Biochemist: The target is archaeal ribonuclease P protein component 2: MKNLLPSLRESNRYVAFELISNNKIDSKEVEKGLEKEILGFFGALELAKSSFKLINFKKDKGIIKVNRKYLSKLKAALTLTNNINNKKIMIKSLATSGILKKAKSRL

The starting nanobody, numbered sequentially like the target, is: QVQLVESGGGLVQPGRSLRLSCAASGYGDTITYMAWYRQAPGKQRELVASIYPFGSTYYADSVKGRFTISRDNGKNTVYLQMNSLKPEDTAVYYCNVESPEYWGQGTQVTVSS

Here is the predicted structure of the unmutated complex.
Amino acid sequence: MKNLLPSLRESNRYVAFELISNNKIDSKEVEKGLEKEILGFFGALELAKSSFKLINFKKDKGIIKVNRKYLSKLKAALTLTNNINNKKIMIKSLATSGILKKAKSRL
Amino acid sequence: QVQLVESGGGLVQPGRSLRLSCAASGYGDTITYMAWYRQAPGKQRELVASIYPFGSTYYADSVKGRFTISRDNGKNTVYLQMNSLKPEDTAVYYCNVESPEYWGQGTQVTVSS
Repeated sequence: MKNLLPSLRESNRYVAFELISNNKIDSKEVEKGLEKEILGFFGALELAKSSFKLINFKKDKGIIKVNRKYLSKLKAALTLTNNINNKKIMIKSLATSGILKKAKSRL
Repeated sequence: QVQLVESGGGLVQPGRSLRLSCAASGYGDTITYMAWYRQAPGKQRELVASIYPFGSTYYADSVKGRFTISRDNGKNTVYLQMNSLKPEDTAVYYCNVESPEYWGQGTQVTVSS
């Protein structure tokens, strides 16, 4: 199998998502709460190595960047996250892409 | 290029405190994740504390309640406040960032009578 080039684009994945809730949740509350939930699923060391970054979160939509090796773990964490600060939520995946601009186009 | 500079290490008596600093330079964006590791002689490097972009923190069980990680808003500087130091805390302490991975040179902390 051909080795991938050292380009970092092929090592990253971008998940576009929508947060769905019957309750109003402040965007800063979502940022902190989502980080906390993902930290709980990954653990501290794995989260640090995953290149996790929440990008462009506005109006209940955003993009999460991770190293491709952690994409499956991220998707599991998002599916299992059902509350933030005791407020019921659901995270709907909109798109997954290796290219940020393509993921952004699906918001 | 990114440089991480640790400071604040030294020789102290048990029960005393030290505050470590890690200053980052050359980073294009504001550094939002930073961690402290330590390595005692003959042991593997271990994660001590970390702080994440939106303020979540992690502490190893051996330091929980005694150490506090914090970040200086507006600067790329992270601190480790180490209270109630024990001889078991003796190690070289390293500052670390990920994605991409960079390490500082380390600062020695020695806790001895």

Structural biologist: All the structures and binding effects we discuss are predicted rather than measured.

Biochemist: What do the binder replacements Thr30→Ile in CDR1 and Pro100→Asp in CDR3 do?

Structural biologist: The pair comes out ahead in the prediction and becomes the reference, the design we build on and compare against. Neither original residue holds a steady contact, nor does Asp100, but the Ile30 backbone and binder Thr32 now hydrogen-bond to target Lys53. Binder Tyr52 trades target Leu39 and Ala44 for Phe52, while binder Glu98 leaves target Ala48. Neither replacement can be credited alone.

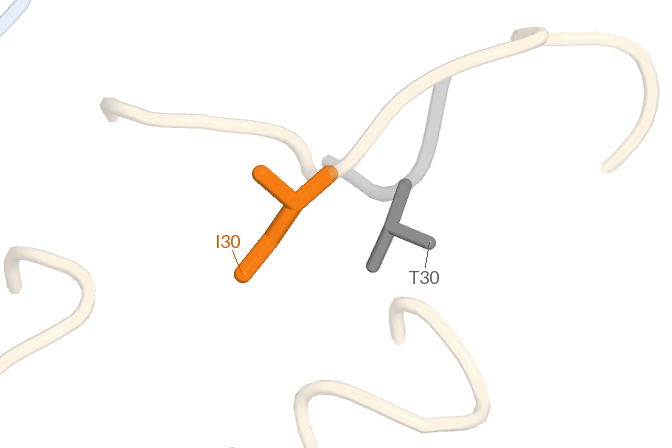
Thr30→Ile, with the old side chain gray and the new orange; target residues, blue in other close-ups, are too distant to appear. Each close-up shows one of several predicted models, with close polar atoms joined by dashes; only those that persist from model to model count as bonds in the text.

Biochemist: How about Gly55→Ala in CDR2 with Ser99→Tyr in CDR3?

Structural biologist: They finish about level, so the reference stays. Ala55 keeps the backbone hydrogen bond to target Glu35. Where Ser99 bonds to the target backbone at Ala48, Tyr99 bonds at Phe52 and lies against Ala48, Ser51 and Phe52. The extra contact brings the pair no net advantage.

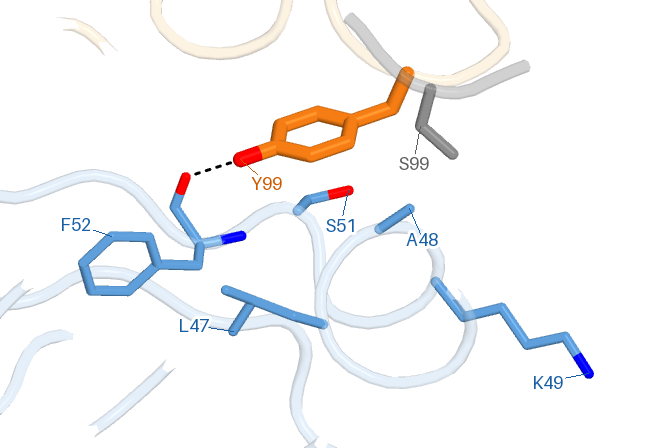
Ser99→Tyr beside target Leu47, Ala48, Lys49, Ser51 and Phe52.

Biochemist: And Pro53→Ser with Phe54→Ala, both in CDR2?

Structural biologist: That trial is strongly disfavored by the calculation. In the reference, Pro53 grazes target Glu35, while Phe54 rests on the target helix at Glu31, Lys32 and Glu35. The variant cannot be placed reliably. Losing the ring may contribute, but this trial doesn't isolate it.

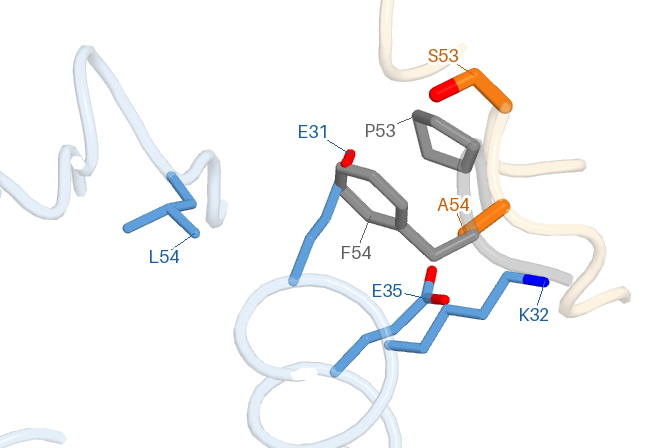
Pro53→Ser and Phe54→Ala with target Glu31, Lys32, Glu35 and Leu54.

Biochemist: What happens with Tyr33→Ser alone, in CDR1?

Structural biologist: It underperforms in silico and is dropped. Tyrosine sits against target Ala48, which serine is probably too short to reach. The binder shifts, picking up contacts with target Ala44, Leu39 and Leu54, but losing its hydrogen bonds to target Lys53 and the contact between its Tyr52 and target Phe52.

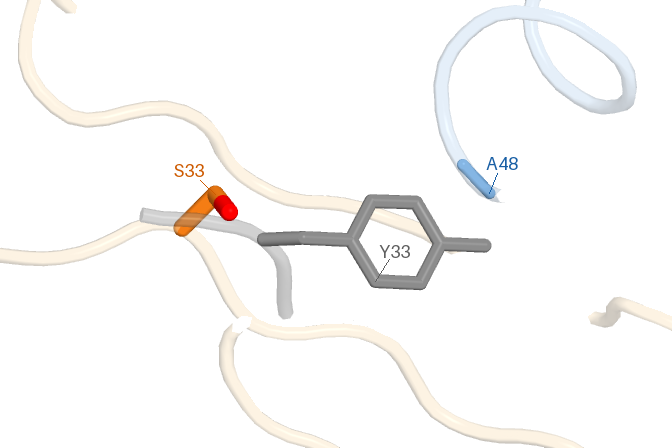
Tyr33→Ser beside target Ala48.

Biochemist: What about Thr32→His in CDR1 with Tyr52→Leu in CDR2?

Structural biologist: The prediction is essentially unchanged, and the reference stands. His32 hydrogen-bonds to the target backbone at Phe52 and Leu54, while the bonds from binder positions 30 and 32 to target Lys53 disappear. Leu52 retains tyrosine's contacts with target Glu35 and Leu47, but not Phe52. Gains and losses may cancel.

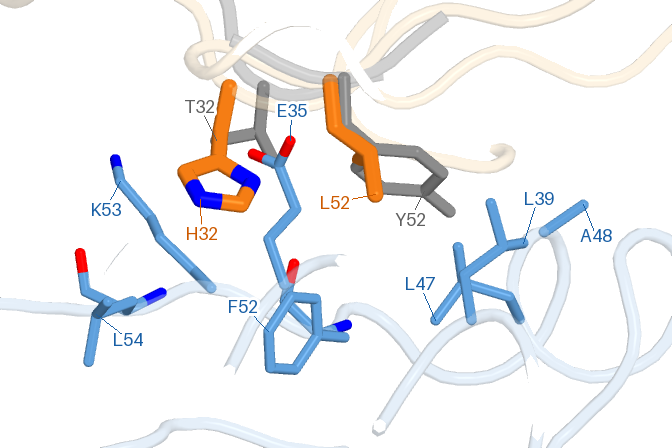
Thr32→His and Tyr52→Leu among target residues including Glu35, Leu47, Phe52, Lys53 and Leu54.

Biochemist: How does Ser50→Asn in CDR2 fare with Glu101→Leu in CDR3?

Structural biologist: The pair falls far behind in the prediction, with no dependable binding arrangement. In the reference, Ser50 only brushes target Ala44, and Glu101 target Ser7. Such faint contacts don't explain so large a loss.

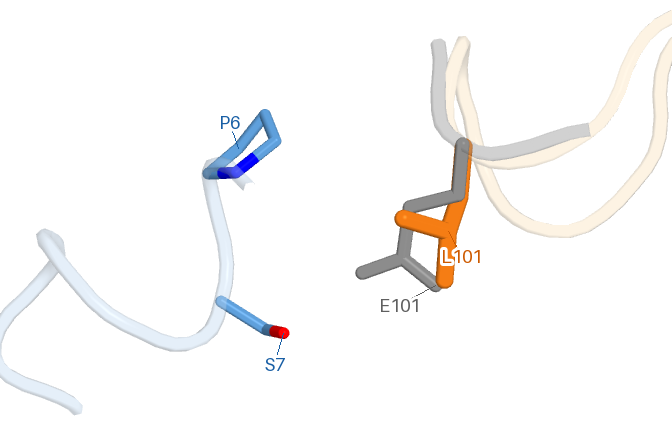
Glu101→Leu, overlaid on the reference pose, near target Pro6 and Ser7.

Biochemist: And Tyr33→Arg in CDR1 with Asp100→Leu in CDR3?

Structural biologist: The calculation strongly favors them, and both enter the reference. Arg33 lies against target Ala48 as tyrosine does, perhaps because its long chain has the reach serine lacks. Leu100 just grazes target Ala48 and Lys49, whereas aspartate has no steady partner. These small contact changes don't account for the size of the gain, and either replacement could be responsible.

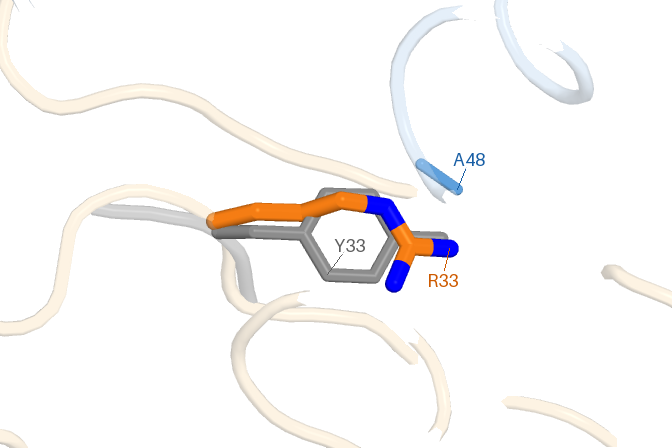
Tyr33→Arg beside target Ala48.

Biochemist: What comes of Ile30→Glu with Tyr52→Arg?

Structural biologist: This variant underperforms by a wide margin in silico. The binder sits differently, and position 30 loses its backbone bond to target Lys53. Arg52 forms a salt bridge with target Glu35 and still touches target Leu47, but exchanges tyrosine's packing against target Phe52 for a hydrogen bond to that residue's backbone. A new salt bridge evidently doesn't guarantee an improvement.

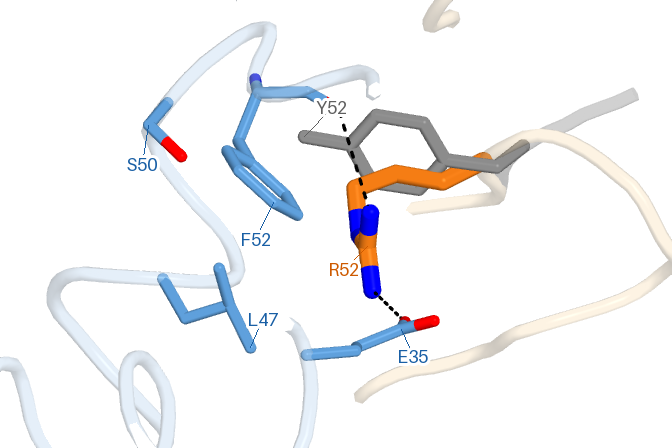
Tyr52→Arg with target Glu35, Leu47, Ser50 and Phe52, the old binder overlaid on the new pose.

Biochemist: How about Tyr52→Gly with Ser99→Arg?

Structural biologist: They are heavily disfavored by the calculation, which finds no trustworthy placement. Glycine removes the ring that meets target Glu35, Leu47 and Phe52. Arginine displaces a small serine that touches target Ser51 and bonds to the target backbone at Ala48 and Lys49. Either change could be costly.

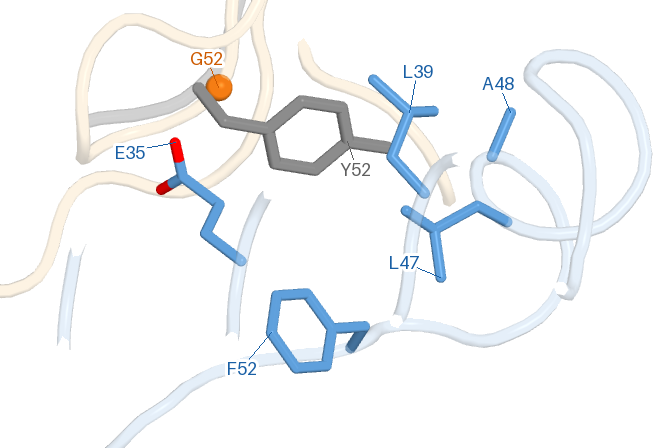
Tyr52→Gly, overlaid on the reference pose, with target Glu35, Leu39, Leu47, Ala48 and Phe52.

Biochemist: And Ser50→Pro with Phe54→Asn?

Structural biologist: That pair comes out far behind in the prediction, and its pose is uncertain. Ser50 hardly meets target Ala44, but proline could strain the binder's backbone. Asparagine puts a small polar group where phenylalanine covers target Glu31, Lys32 and Glu35. The two effects can't be separated.

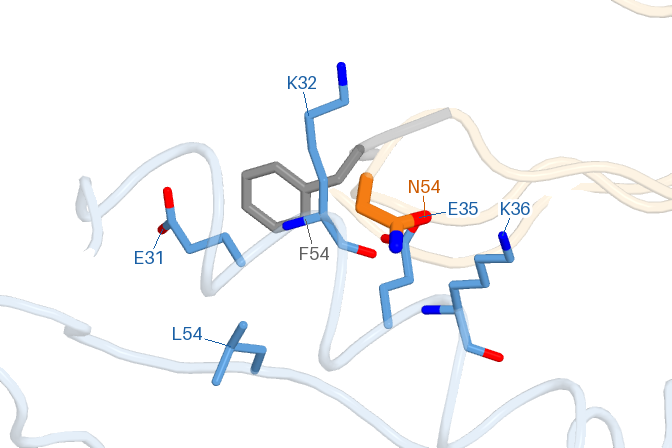
Phe54→Asn, overlaid on the reference pose, with target Glu31, Lys32, Glu35, Lys36 and Leu54.

Biochemist: What does Pro53→Arg do by itself?

Structural biologist: It outperforms the reference in silico and is carried forward. Proline's glancing contact with target Glu35 becomes a backbone hydrogen bond, and binder Phe54 now also reaches target Leu54. Proline lacks a backbone NH, so supplying one may matter more than adding charge. Serine supplies one too, but its earlier trial also removes the Phe54 ring, which could mask a benefit.

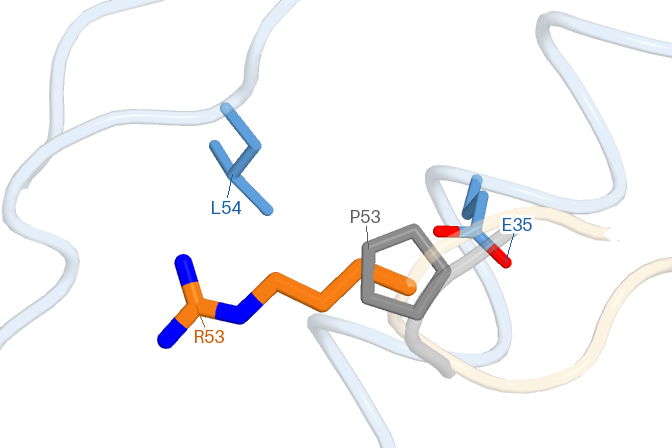
Pro53→Arg with target Glu35 and Leu54.

Biochemist: What about Gly28→Thr in CDR1 with Phe54→Ala?

Structural biologist: The calculation disfavors the pair. Position 28 has no steady partner either way. Ala54 keeps its backbone bond to target Glu35 and touches target Lys32 and Glu35, but loses Glu31 and Leu54. Binder Leu100 settles against target Ala48, while hydrogen bonds to target Lys53, Lys36 and Ala48 disappear. The missing ring is a plausible cause, though not isolated.

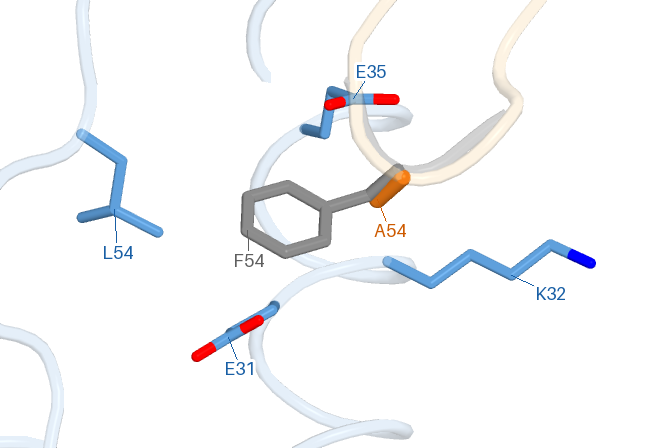
Phe54→Ala with target Glu31, Lys32, Glu35 and Leu54.

Biochemist: How do Ile30→Trp in CDR1 and Ser56→Tyr in CDR2 fare?

Structural biologist: They underperform severely in silico, leaving no credible complex. In the reference, Ile30 bonds through its backbone to target Lys53, and Ser56 nestles against target Glu35, hydrogen-bonding to it and to the backbone of target Lys36. A bulky ring may not fit at one or both sites.

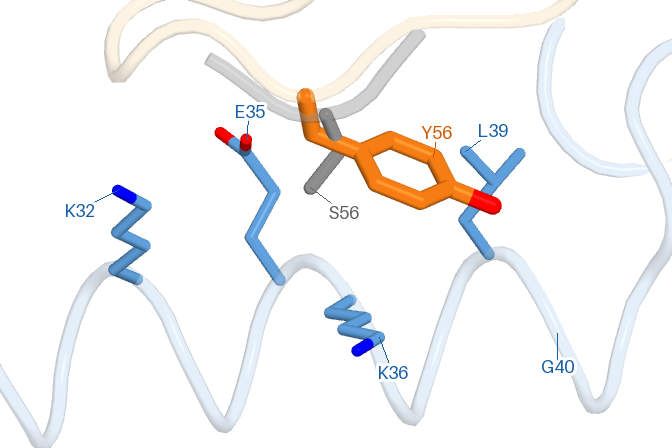
Ser56→Tyr, overlaid on the reference pose, with target Lys32, Glu35, Lys36, Leu39 and Gly40.

Biochemist: And Gly55→Ser with Tyr58→Phe, both in CDR2?

Structural biologist: The prediction is roughly a tie, so neither is kept. Ser55 preserves the backbone bond to target Glu35, and Phe58 leans on target Ala44 as tyrosine does. That suggests the Tyr58 hydroxyl is dispensable.

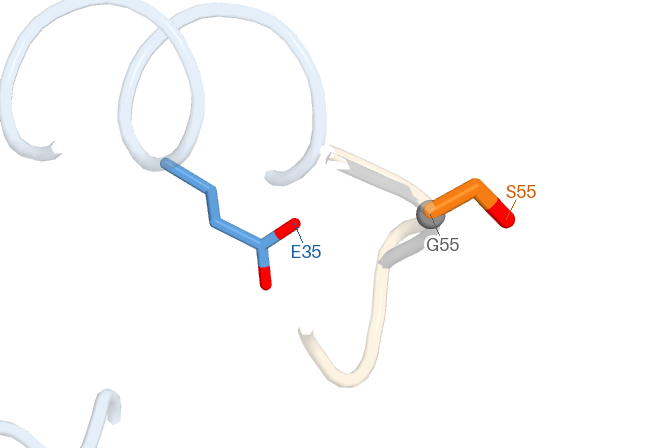
Gly55→Ser beside target Glu35.

Biochemist: What happens with Ser56→Leu and Ser99→Tyr?

Structural biologist: The variant lands far behind in the prediction and can't be positioned with confidence. Ser56 hydrogen-bonds to target Glu35 and Lys36, and Ser99 to the backbone of target Ala48. Since Tyr99 is tolerated in an earlier pairing, suspicion falls on Leu56, which is bulkier and lacks a hydroxyl, although the reference has since changed.

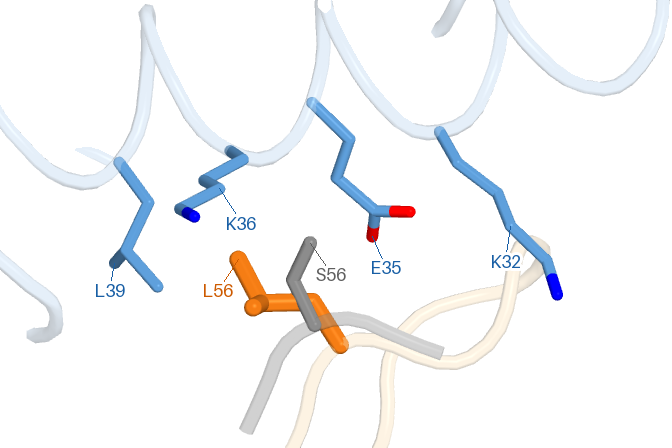
Ser56→Leu with target Lys32, Glu35, Lys36 and Leu39.

Biochemist: And Ser56→Gly alone?

Structural biologist: It is disfavored by the calculation. Glycine keeps the backbone bond to target Glu35 but gives up serine's packing there and its side-chain bonds to target Glu35 and Lys36. Binder Phe54 also loses target Leu54. Serine's hydroxyl probably helps hold this loop against the helix.

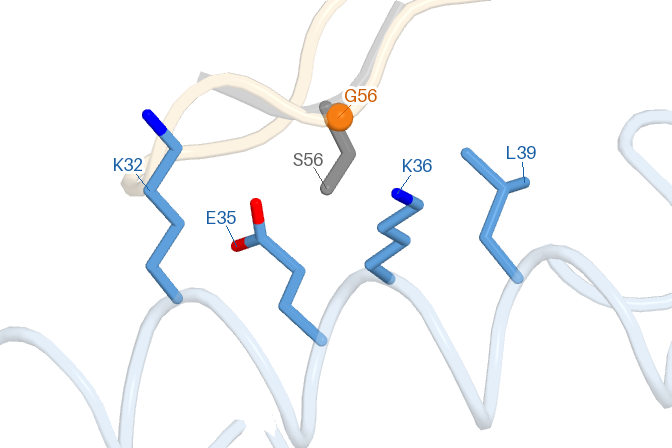
Ser56→Gly with target Lys32, Glu35, Lys36 and Leu39.

Biochemist: Which design is best overall?

Structural biologist: The one carrying Thr30→Ile, Tyr33→Arg, Pro53→Arg and Pro100→Leu, the last by way of aspartate. It comes out far ahead of the start in the prediction, with a confidently modelled interface: QVQLVESGGGLVQPGRSLRLSCAASGYGDIITRMAWYRQAPGKQRELVASIYRFGSTYYADSVKGRFTISRDNGKNTVYLQMNSLKPEDTAVYYCNVESLEYWGQGTQVTVSS

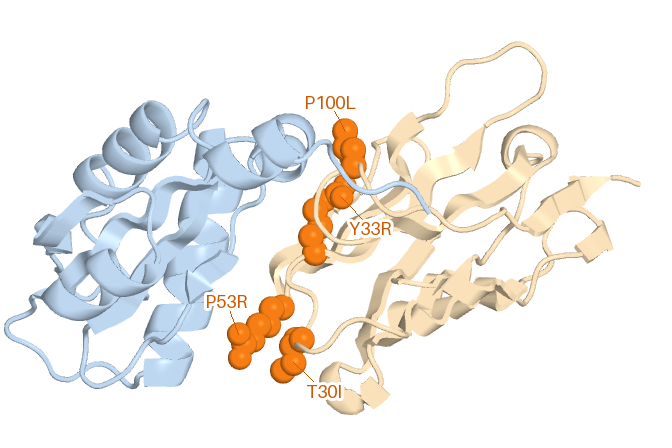
The final complex, with the target pale blue, the binder pale orange and side chains that differ from the start as orange spheres.

Biochemist: So what does this target want from a binder?

Structural biologist: The predictions favor a CDR2 loop whose backbone, from 53 through 56, hydrogen-bonds to target Glu35. On the binder, they prefer arginine over proline at 53, phenylalanine at 54 against the helix, and serine at 56, while small residues are tolerated at 55. Position 52 seems to suit a sizeable hydrophobic side chain against target Leu47, and 58 an aromatic ring on target Ala44.

In CDR1, the favored design holds target Lys53 through Thr32 and the Ile30 backbone, and reaches target Ala48 with a long side chain at 33, best as arginine paired with binder Leu100. In CDR3, Ser99 bonds to the backbone of that same alanine.

The predictions argue against shrinking binder 33 or 56. With less certainty, because the evidence comes from pairs, they also discourage bulk at 56, small residues at 54, glycine or arginine at 52, and asparagine or proline at 50.